Tuning a nanobody against cytidine deaminase

The target was a cytidine deaminase from Bacillota, an enzyme that converts cytidine to uridine. The site was a patch of its surface made of short strands, their neighboring loops and parts of nearby helices. The binder was a nanobody, a single antibody domain with three binding loops called CDR1, CDR2 and CDR3. Every structure and outcome here was computed, and none was measured.

Target sequence: MATTEMIDLAIEVSKKAYVPYSHFPIGAVLLTKDGKIFTGVNVENASFGLTNCGERTAIFKAVSEGYQSFSELVVYGETEEPVSPCGACRQVMTEFMAPDALITLVAKDKSTKVMTLEELLPYSFRDLD

Starting nanobody: DVQLVESGGGLVNPGGSLRLSCAASGRTSDNRATGWFRQAPGKEREFVVAIGRGRPLPDAVSLEGRFTISRDNAKNTVYLQINSLRPEDTAVYYCASFILLEGYPGYRGLLNAYWGQGTLVTVSS

A model of the two together, with the target as the first chain:
Amino acid sequence: MATTEMIDLAIEVSKKAYVPYSHFPIGAVLLTKDGKIFTGVNVENASFGLTNCGERTAIFKAVSEGYQSFSELVVYGETEEPVSPCGACRQVMTEFMAPDALITLVAKDKSTKVMTLEELLPYSFRDLD
Amino acid sequence: DVQLVESGGGLVNPGGSLRLSCAASGRTSDNRATGWFRQAPGKEREFVVAIGRGRPLPDAVSLEGRFTISRDNAKNTVYLQINSLRPEDTAVYYCASFILLEGYPGYRGLLNAYWGQGTLVTVSS
């Protein structure tokens, strides 16, 4: 379960997001199984297909530093309901996180929705069987 | 709800070695780092080294090859091997269990920390 400190960190880092097109900052806090936290924010591009979500930013930072196993992810967005990750971010999560990993989605009023990765992307495309 | 007990401190000559132990009991949840901090007389407590589940963490204050951390999961114990001891290594060494924030090396980057009582290492001058 995400701590209040992790939620507050996701909110705080979201202020560093590069969002000139959507004006929707996303902050992400990723907990590794080694007890280290990585943060990420969305980084937009005028070519929207090149936009990188906050979730992926955190994951890619962690992977580039040699951490490939994650237990929890907190995602904050300034939304009325707990923010919903895009499909690309859900697919990237399945590469590095187990189906039972916890995803805490945080709305602008700090209300939360906690889901497992399996709930977010059921029957995901994981392996080339 | 994690209890940590350090041992292995003592008086050593310069150039000597010590192995500190940190035995954990109680709830030892996954997804935490275990590490060592030290506090020299008149100084702030500083981060030395930590180990996660699968690897040592690279955010240590000093990684000159003199300090090696290891884990024995069967004994629920983390070890700090200190080689080539110098008088400036004199300090109380603390074991801690915590979550480490990216970009916050040392004491200020800890979440949900549990601390041991400390063990004194004295390196004679």
């Amino acid at each position: 379960m995400a701590t209040t400190e992790m939620i507050d960190l996701a909110i705080e880092v979201s202020k560093k997001a590069y969002v000139p097109y959507s004006h929707f900052p996303i902050g992400a806090v990723l907990l590794t199984k080694d007890g280290k936290i990585f943060t990420g924010v969305n980084v937009e591009n005028a070519s929207f297909g090149l936009t990188n979500c906050g979730e992926r930013t955190a994951i890619f930072k962690a992977v580039s530093e040699g951490y490939q196993s994650f237990s929890e992810l907190v995602v904050y967005g300034e939304t009325e309901e707990p923010v919903s990750p895009c499909g690309a971010c859900r697919q990237v999560m399945t590469e590095f996180m187990a189906p039972d990993a916890l995803i805490t989605l945080v709305a602008k009023d700090k209300s939360t929705k906690v889901m497992t990765l399996e709930e977010l992307l059921p029957y995901s495309f994981r392996d080339l069987d | 709800d994690v209890q940590l007990v350090e041992s292995g401190g003592g008086l050593v000559n310069p150039g000597g070695s010590l192995r500190l132990s940190c035995a954990a009991s109680g709830r030892t949840s996954d997804n935490r780092a275990t590490g060592w901090f030290r506090q020299a007389p008149g100084k702030e407590r500083e981060f030395v080294v930590a180990i996660g589940r699968g690897r040592p963490l690279p955010d240590a204050v000093s990684l000159e090859g003199r300090f090696t951390i290891s884990r024995d999961n069967a004994k629920n114990t983390v070890y700090l091997q200190i080689n080539s001891l110098r008088p400036e290594d004199t300090a109380v060494y603390y074991c801690a269990s915590f979550i480490l924030l990216e970009g916050y090396p040392g004491y200020r980057g800890l979440l949900n920390a549990y601390w041991g009582q400390g063990t004194l290492v004295t390196v004679s001058s």

Residues are numbered sequentially along each chain, with no antibody numbering scheme. In the starting model, the nanobody's CDR3 lay along a target strand. Leu100 and Glu102 made backbone-to-backbone hydrogen bonds there, Leu100 with the target's Gly35 and Ile37 and Glu102 with Ile37, while Glu102 also formed a salt bridge with the target's Lys61. CDR1 and CDR2 met the target around its Lys33 and Asp34, reaching out to Tyr67 and Ser71. Each new design made a swap or two in the best design so far, called the parent, and was compared with it.

The first design changed leucine 57 to tryptophan in CDR2, and the variant was predicted to bind far less strongly. Leu57 had rested against the target's Asp34 and Tyr67. With tryptophan there, the nanobody could not be placed reliably on the target, so there were no new contacts to read. The large, rigid ring may have been too much for the space.

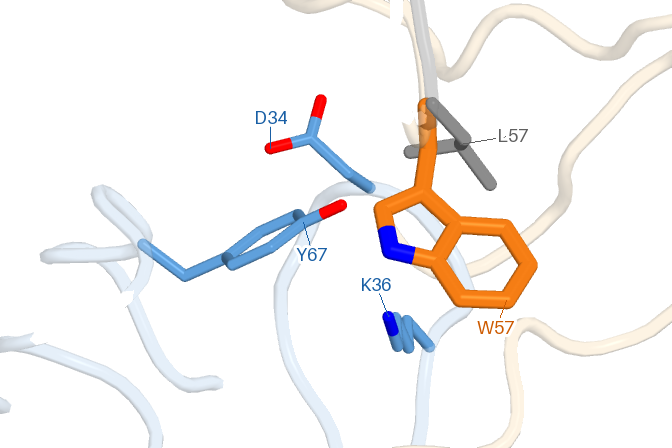
Leucine 57 to tryptophan, overlaid on the parent's pose near the target's Asp34, Lys36 and Tyr67, with the old side chain gray, the new one orange and target residues blue. Here and below, any dashes link polar atoms that lie close in one sampled model; some don't hold up in repeat predictions, and the text doesn't count them.

The next design paired leucine 57 to aspartate with aspartate 59 to tyrosine. Predicted affinity fell far below the parent's, and no trustworthy complex emerged. The first swap put a negative charge where leucine had touched the target's acidic Asp34, and the second removed the binder's salt bridge to the target's Lys36. Either could have been costly, and their effects could not be separated.

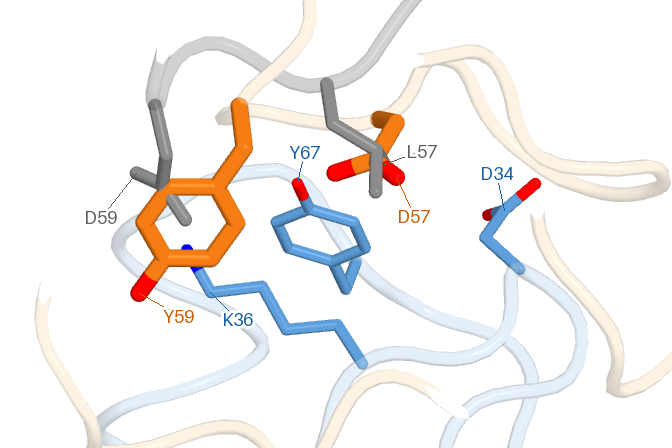
Leucine 57 to aspartate and aspartate 59 to tyrosine, overlaid on the parent's pose near the target's Asp34, Lys36 and Tyr67.

Swapping glycine 54 to threonine, also in CDR2, improved predicted binding. Glycine has no side chain and had only grazed the target's Asp34. Threonine packed against that aspartate and hydrogen-bonded to it through both backbone and side chain. A small residue with a hydroxyl group is a natural partner for a carboxylate, which likely explains the gain. This design became the parent.

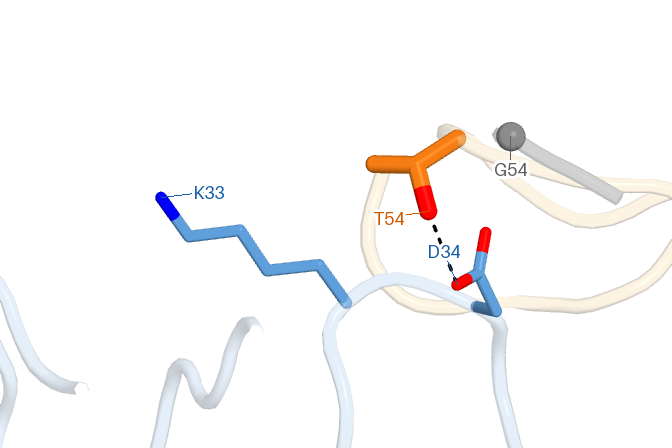
Glycine 54 to threonine, beside the target's Lys33 and Asp34.

When phenylalanine 98 to threonine and leucine 101 to tryptophan were introduced together in CDR3, the modelled complex was much weaker. Phe98 had only brushed the target's Gly35, while Leu101 had leaned on the target's Ile37. The variant had no dependable binding position. Losing the phenylalanine might have unsettled the base of the loop, or tryptophan might have crowded the strand.

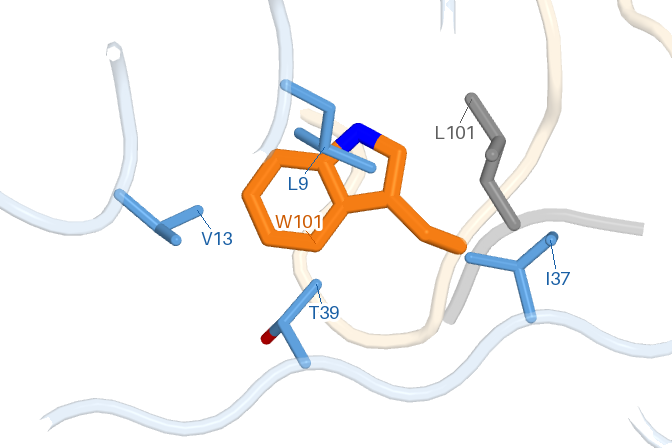
Leucine 101 to tryptophan, with the target's Leu9, Val13, Ile37 and Thr39.

The leucine 111 to tyrosine variant was expected to bind far less strongly than the parent. Leu111, late in CDR3, had packed against Glu5 on a target helix, and with tyrosine the prediction did not settle on a convincing complex. Tyrosine is longer, flatter and polar at its tip, so it may have been a poor fit for a spot that a compact hydrophobic side chain had filled.

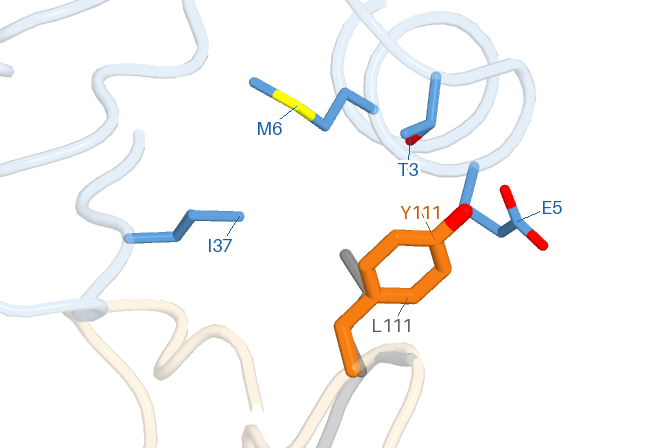
Leucine 111 to tyrosine, overlaid on the parent's pose near the target's Thr3, Glu5, Met6 and Ile37.

Another design combined isoleucine 99 to aspartate with leucine 100 to glutamine. Computed affinity dropped steeply, and the docking arrangement became uncertain. The binder's Ile99 had packed on the target's Ile37, and Leu100 had lain against the target's Lys36 while pairing its backbone with the strand. Glutamine could in principle make the same backbone bonds, so the trouble plausibly came from putting charged or polar side chains into hydrophobic contacts. Neither swap was tested alone.

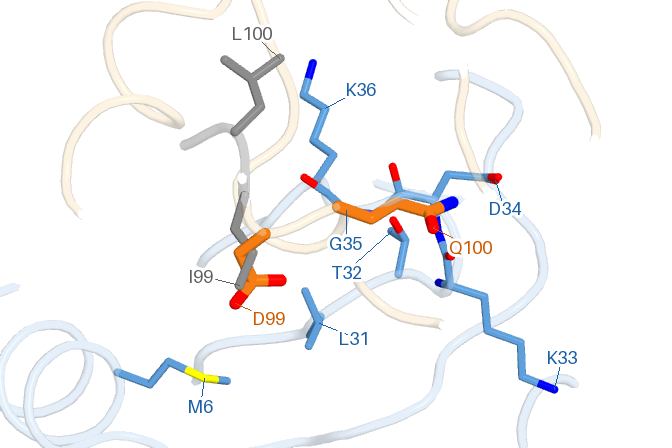
Isoleucine 99 to aspartate and leucine 100 to glutamine, overlaid on the parent's pose near the target's Met6 and its stretch from Leu31 to Lys36.

Changing asparagine 31 to serine in CDR1, along with arginine 53 to tyrosine in CDR2, improved predicted binding. Serine kept the asparagine's hydrogen bond to the target's Ser71 and added packing against the target's Leu31 and Lys33. Arg53 had packed on Lys33, bringing like charges close together. Tyrosine removed that pairing and kept the backbone hydrogen bond to the target's Asp34, though it showed no packing on Lys33 in this model. A closer fit at 31, less repulsion at 53, or both may have helped. Both swaps went into the new parent.

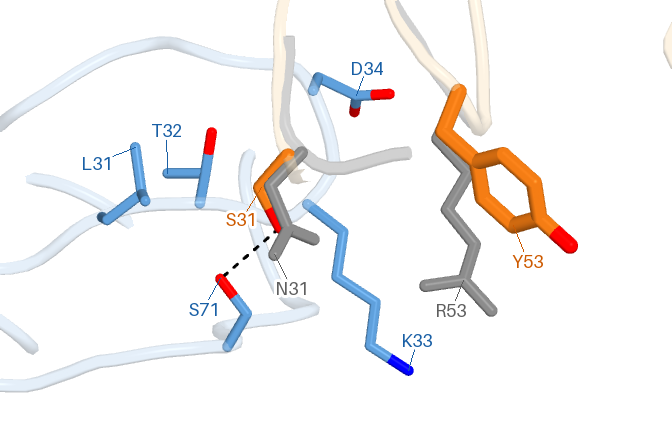
Asparagine 31 to serine and arginine 53 to tyrosine, with the target's Leu31, Lys33, Asp34 and Ser71.

When arginine 108 to glutamate was introduced in CDR3, the predicted complex was tighter. Neither residue touched the target consistently, so the contacts did not explain the result. Reversing a charge can influence a loop's shape or its attraction to a partner at a distance, but that is only a guess here. Glu108 was carried forward, making this design the parent.

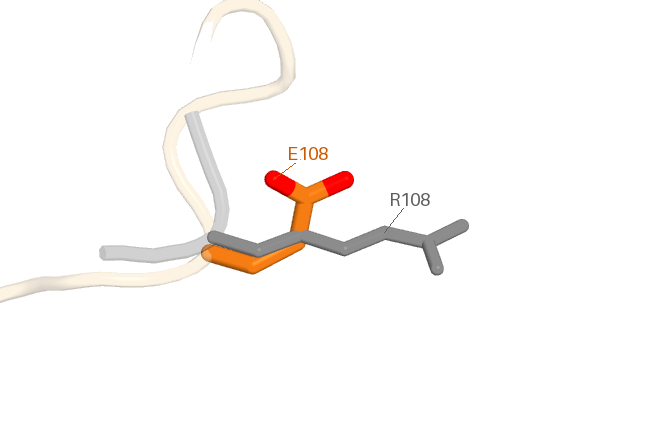
Arginine 108 to glutamate, with no target residue close enough to be drawn.

The aspartate 30 to serine variant was predicted to bind about as strongly as the parent. This CDR1 position made no lasting contact with the target before or after the swap, and its negative charge seemed to matter little. The parent kept its aspartate.

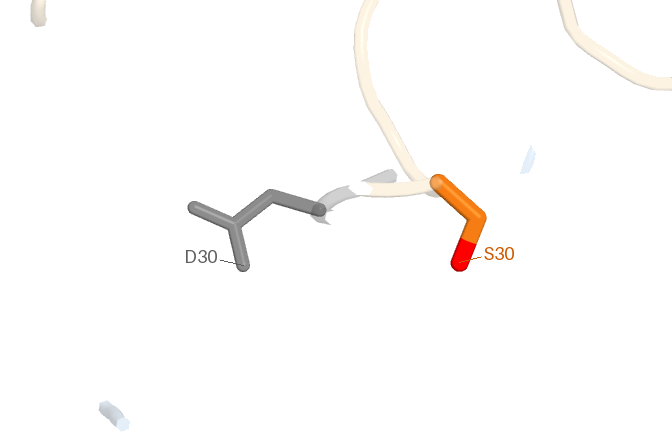
Aspartate 30 to serine, with no target residue near enough to show.

With proline 105 to threonine in CDR3, predicted affinity was diminished. Neither side chain made steady contact with the target, but elsewhere in the loop the binder's Leu100 lost its packing on the target's Lys36. Proline restricts the backbone, so it may have been helping to hold CDR3 in a shape that suited the strand. The parent stayed as it was.

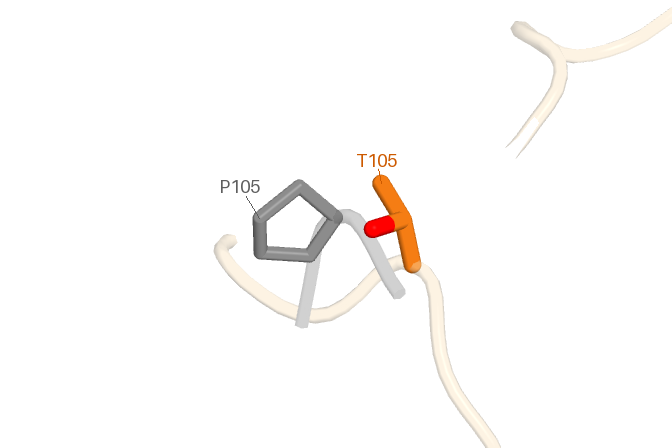
Proline 105 to threonine, with no target residue within drawing range.

Swapping leucine 57 to isoleucine weakened predicted binding. In this parent Leu57 only skimmed the target's Asp34 and Tyr67, and isoleucine did the same. However, the binder's nearby Arg55 lost a hydrogen bond to the backbone of the target's Glu65. Isoleucine has the same size as leucine but branches closer to the backbone, which may have nudged CDR2. Together with the tryptophan result, this suggested that shape mattered at position 57.

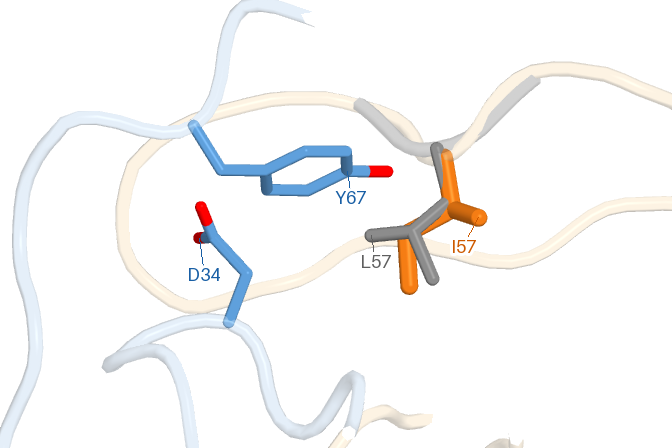
Leucine 57 to isoleucine, beside the target's Asp34 and Tyr67.

When tyrosine 53 to aspartate was introduced, the modelled complex was weaker. In the current parent, Tyr53 did pack against the target's Lys33. Aspartate kept the backbone hydrogen bond to the target's Asp34 but lost that packing, and the binder's Leu100 again lost its contact with Lys36. A negative charge might seem a good match for lysine, yet no salt bridge appeared. The short side chain probably offered too little surface, and it brought an acid close to Asp34.

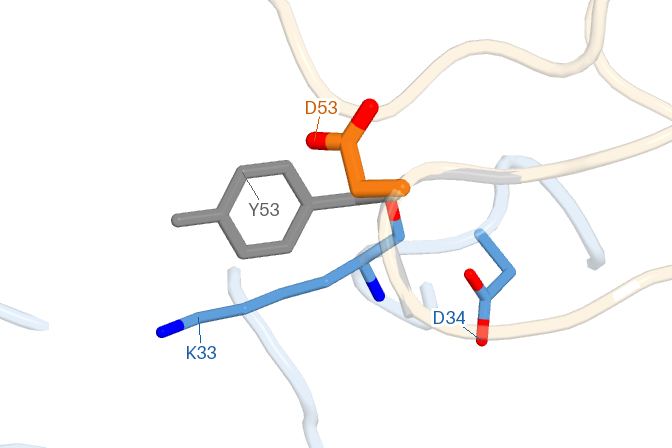
Tyrosine 53 to aspartate, beside the target's Lys33 and Asp34.

The design with serine 31 to leucine and tyrosine 53 to arginine was predicted to bind less strongly. Leucine touched the target's Ser71 but could not hydrogen-bond to it as serine had, and it gave up the packing on the target's Leu31. Arginine kept tyrosine's contacts with Lys33 and Asp34 while restoring a positive charge beside the lysine. Elsewhere, the binder's Arg55 lost its bond to the Glu65 backbone, and Ile99 came away from the target's Leu31. Either swap, or both, could have been responsible.

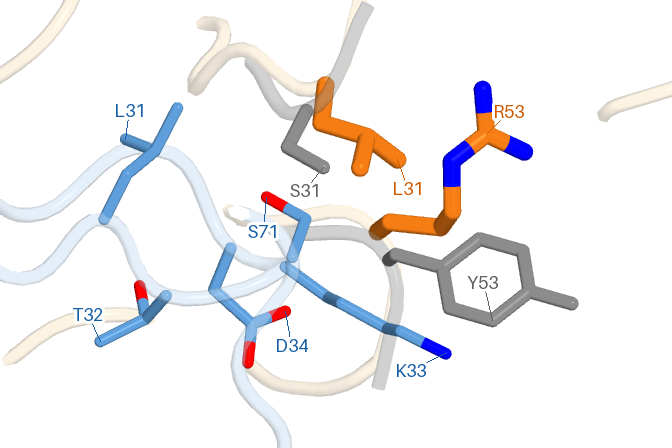
Serine 31 to leucine and tyrosine 53 to arginine, with the target's Leu31, Lys33, Asp34 and Ser71.

For isoleucine 99 to valine, predicted affinity fell far below the parent's. Valine is just one carbon smaller, and it still packed on the target's Leu31 and Ile37. The differences lay elsewhere in CDR3: Glu102 lost its hydrogen bonds to the backbone and side chain of the target's Thr39, and Leu111 left the target's Glu5. A new contact between the binder's Leu101 and the target's Leu9 did not compensate. The smaller side chain may have let the loop settle differently against the strand.

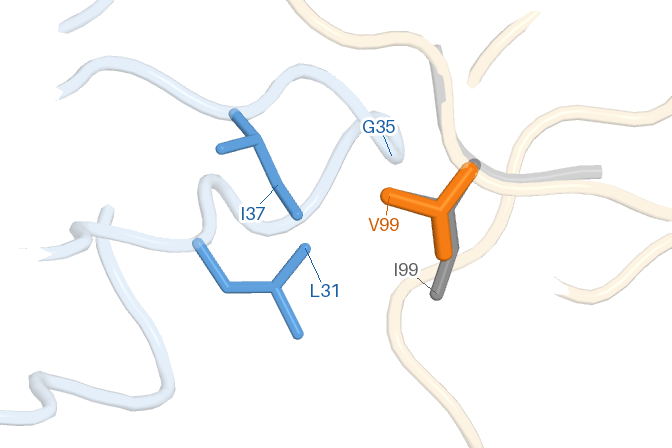
Isoleucine 99 to valine, with the target's Leu31, Gly35 and Ile37.

Combining glycine 52 to lysine with phenylalanine 98 to tyrosine greatly weakened predicted binding, leaving no credible placement on the target. Gly52 had made only glancing contact with the target's Asp34, as had Phe98 with its Gly35. Lysine could in principle pair with the aspartate, but there may have been no room for it, and tyrosine's added hydroxyl may also have interfered. Both designs that altered Phe98 carried a second swap, so its own role remained unclear.

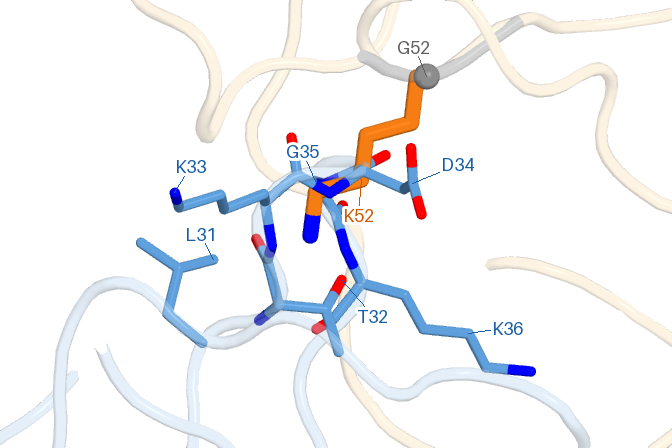
Glycine 52 to lysine, overlaid on the parent's pose near the target's stretch from Leu31 to Lys36.

When tyrosine 53 to phenylalanine was introduced, the predicted complex was about as tight as before. Phenylalanine kept both the packing on the target's Lys33 and the backbone hydrogen bond to Asp34. Tyrosine's hydroxyl therefore seemed dispensable, and the comparison with aspartate pointed to the ring as the useful part. The parent kept Tyr53.

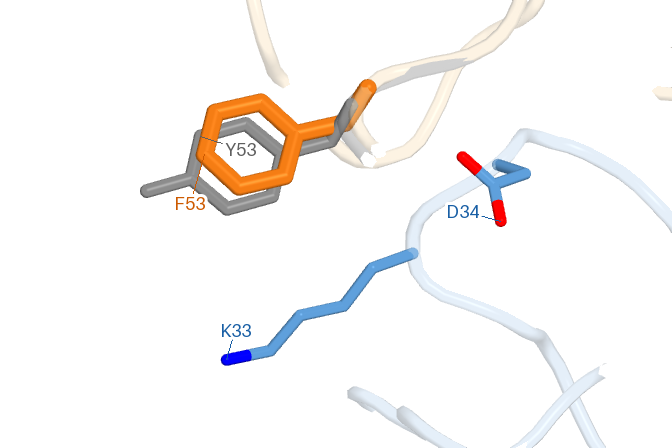
Tyrosine 53 to phenylalanine, beside the target's Lys33 and Asp34.

The best design overall carried glycine 54 to threonine, asparagine 31 to serine, arginine 53 to tyrosine and arginine 108 to glutamate. It was predicted to bind far better than the starting nanobody, and its interface was modelled with confidence.

Final nanobody: DVQLVESGGGLVNPGGSLRLSCAASGRTSDSRATGWFRQAPGKEREFVVAIGYTRPLPDAVSLEGRFTISRDNAKNTVYLQINSLRPEDTAVYYCASFILLEGYPGYEGLLNAYWGQGTLVTVSS

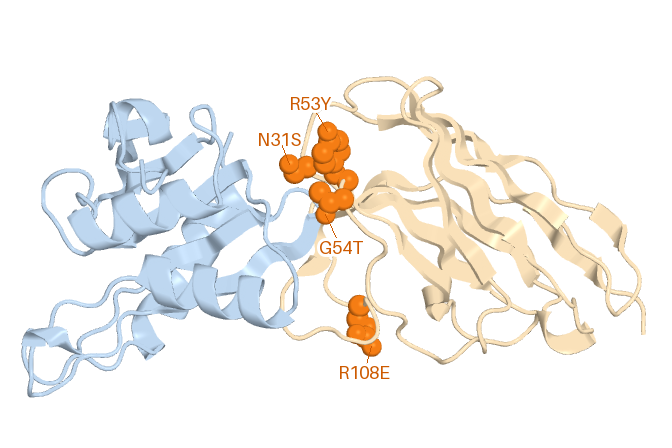
The whole final complex, with the target pale blue, the binder pale orange and the side chains that differ from the start shown as orange spheres.

For this target, the predictions favored a CDR3 that paired its backbone with the strand at Gly35 and Ile37 and backed that up with well-fitted hydrophobic side chains. On the binder, that meant Ile99 against the target's Leu31 and Ile37, Leu100 against Lys36, and Leu111 against Glu5. The binder's Glu102, never varied, packed on Phe38, hydrogen-bonded to Thr39 and paired with Lys61. Away from direct contact, proline was preferred to threonine at 105, and glutamate to arginine at 108.

Around the target's Lys33 and Asp34, the predictions favored threonine at binder position 54 and an uncharged aromatic ring at 53. The best design also had a small hydrogen-bonding serine at 31 facing the target's Ser71, and an untested Arg55 reaching the backbone of Glu65 and Gly66. The predictions argued against replacing the binder's Leu57, shortening Ile99, putting tyrosine at 111 or placing an acid at 53. With less certainty, since the swaps came in pairs, they also discouraged polar residues at 99 and 100, bulk at 52 and 101, and changes to Phe98.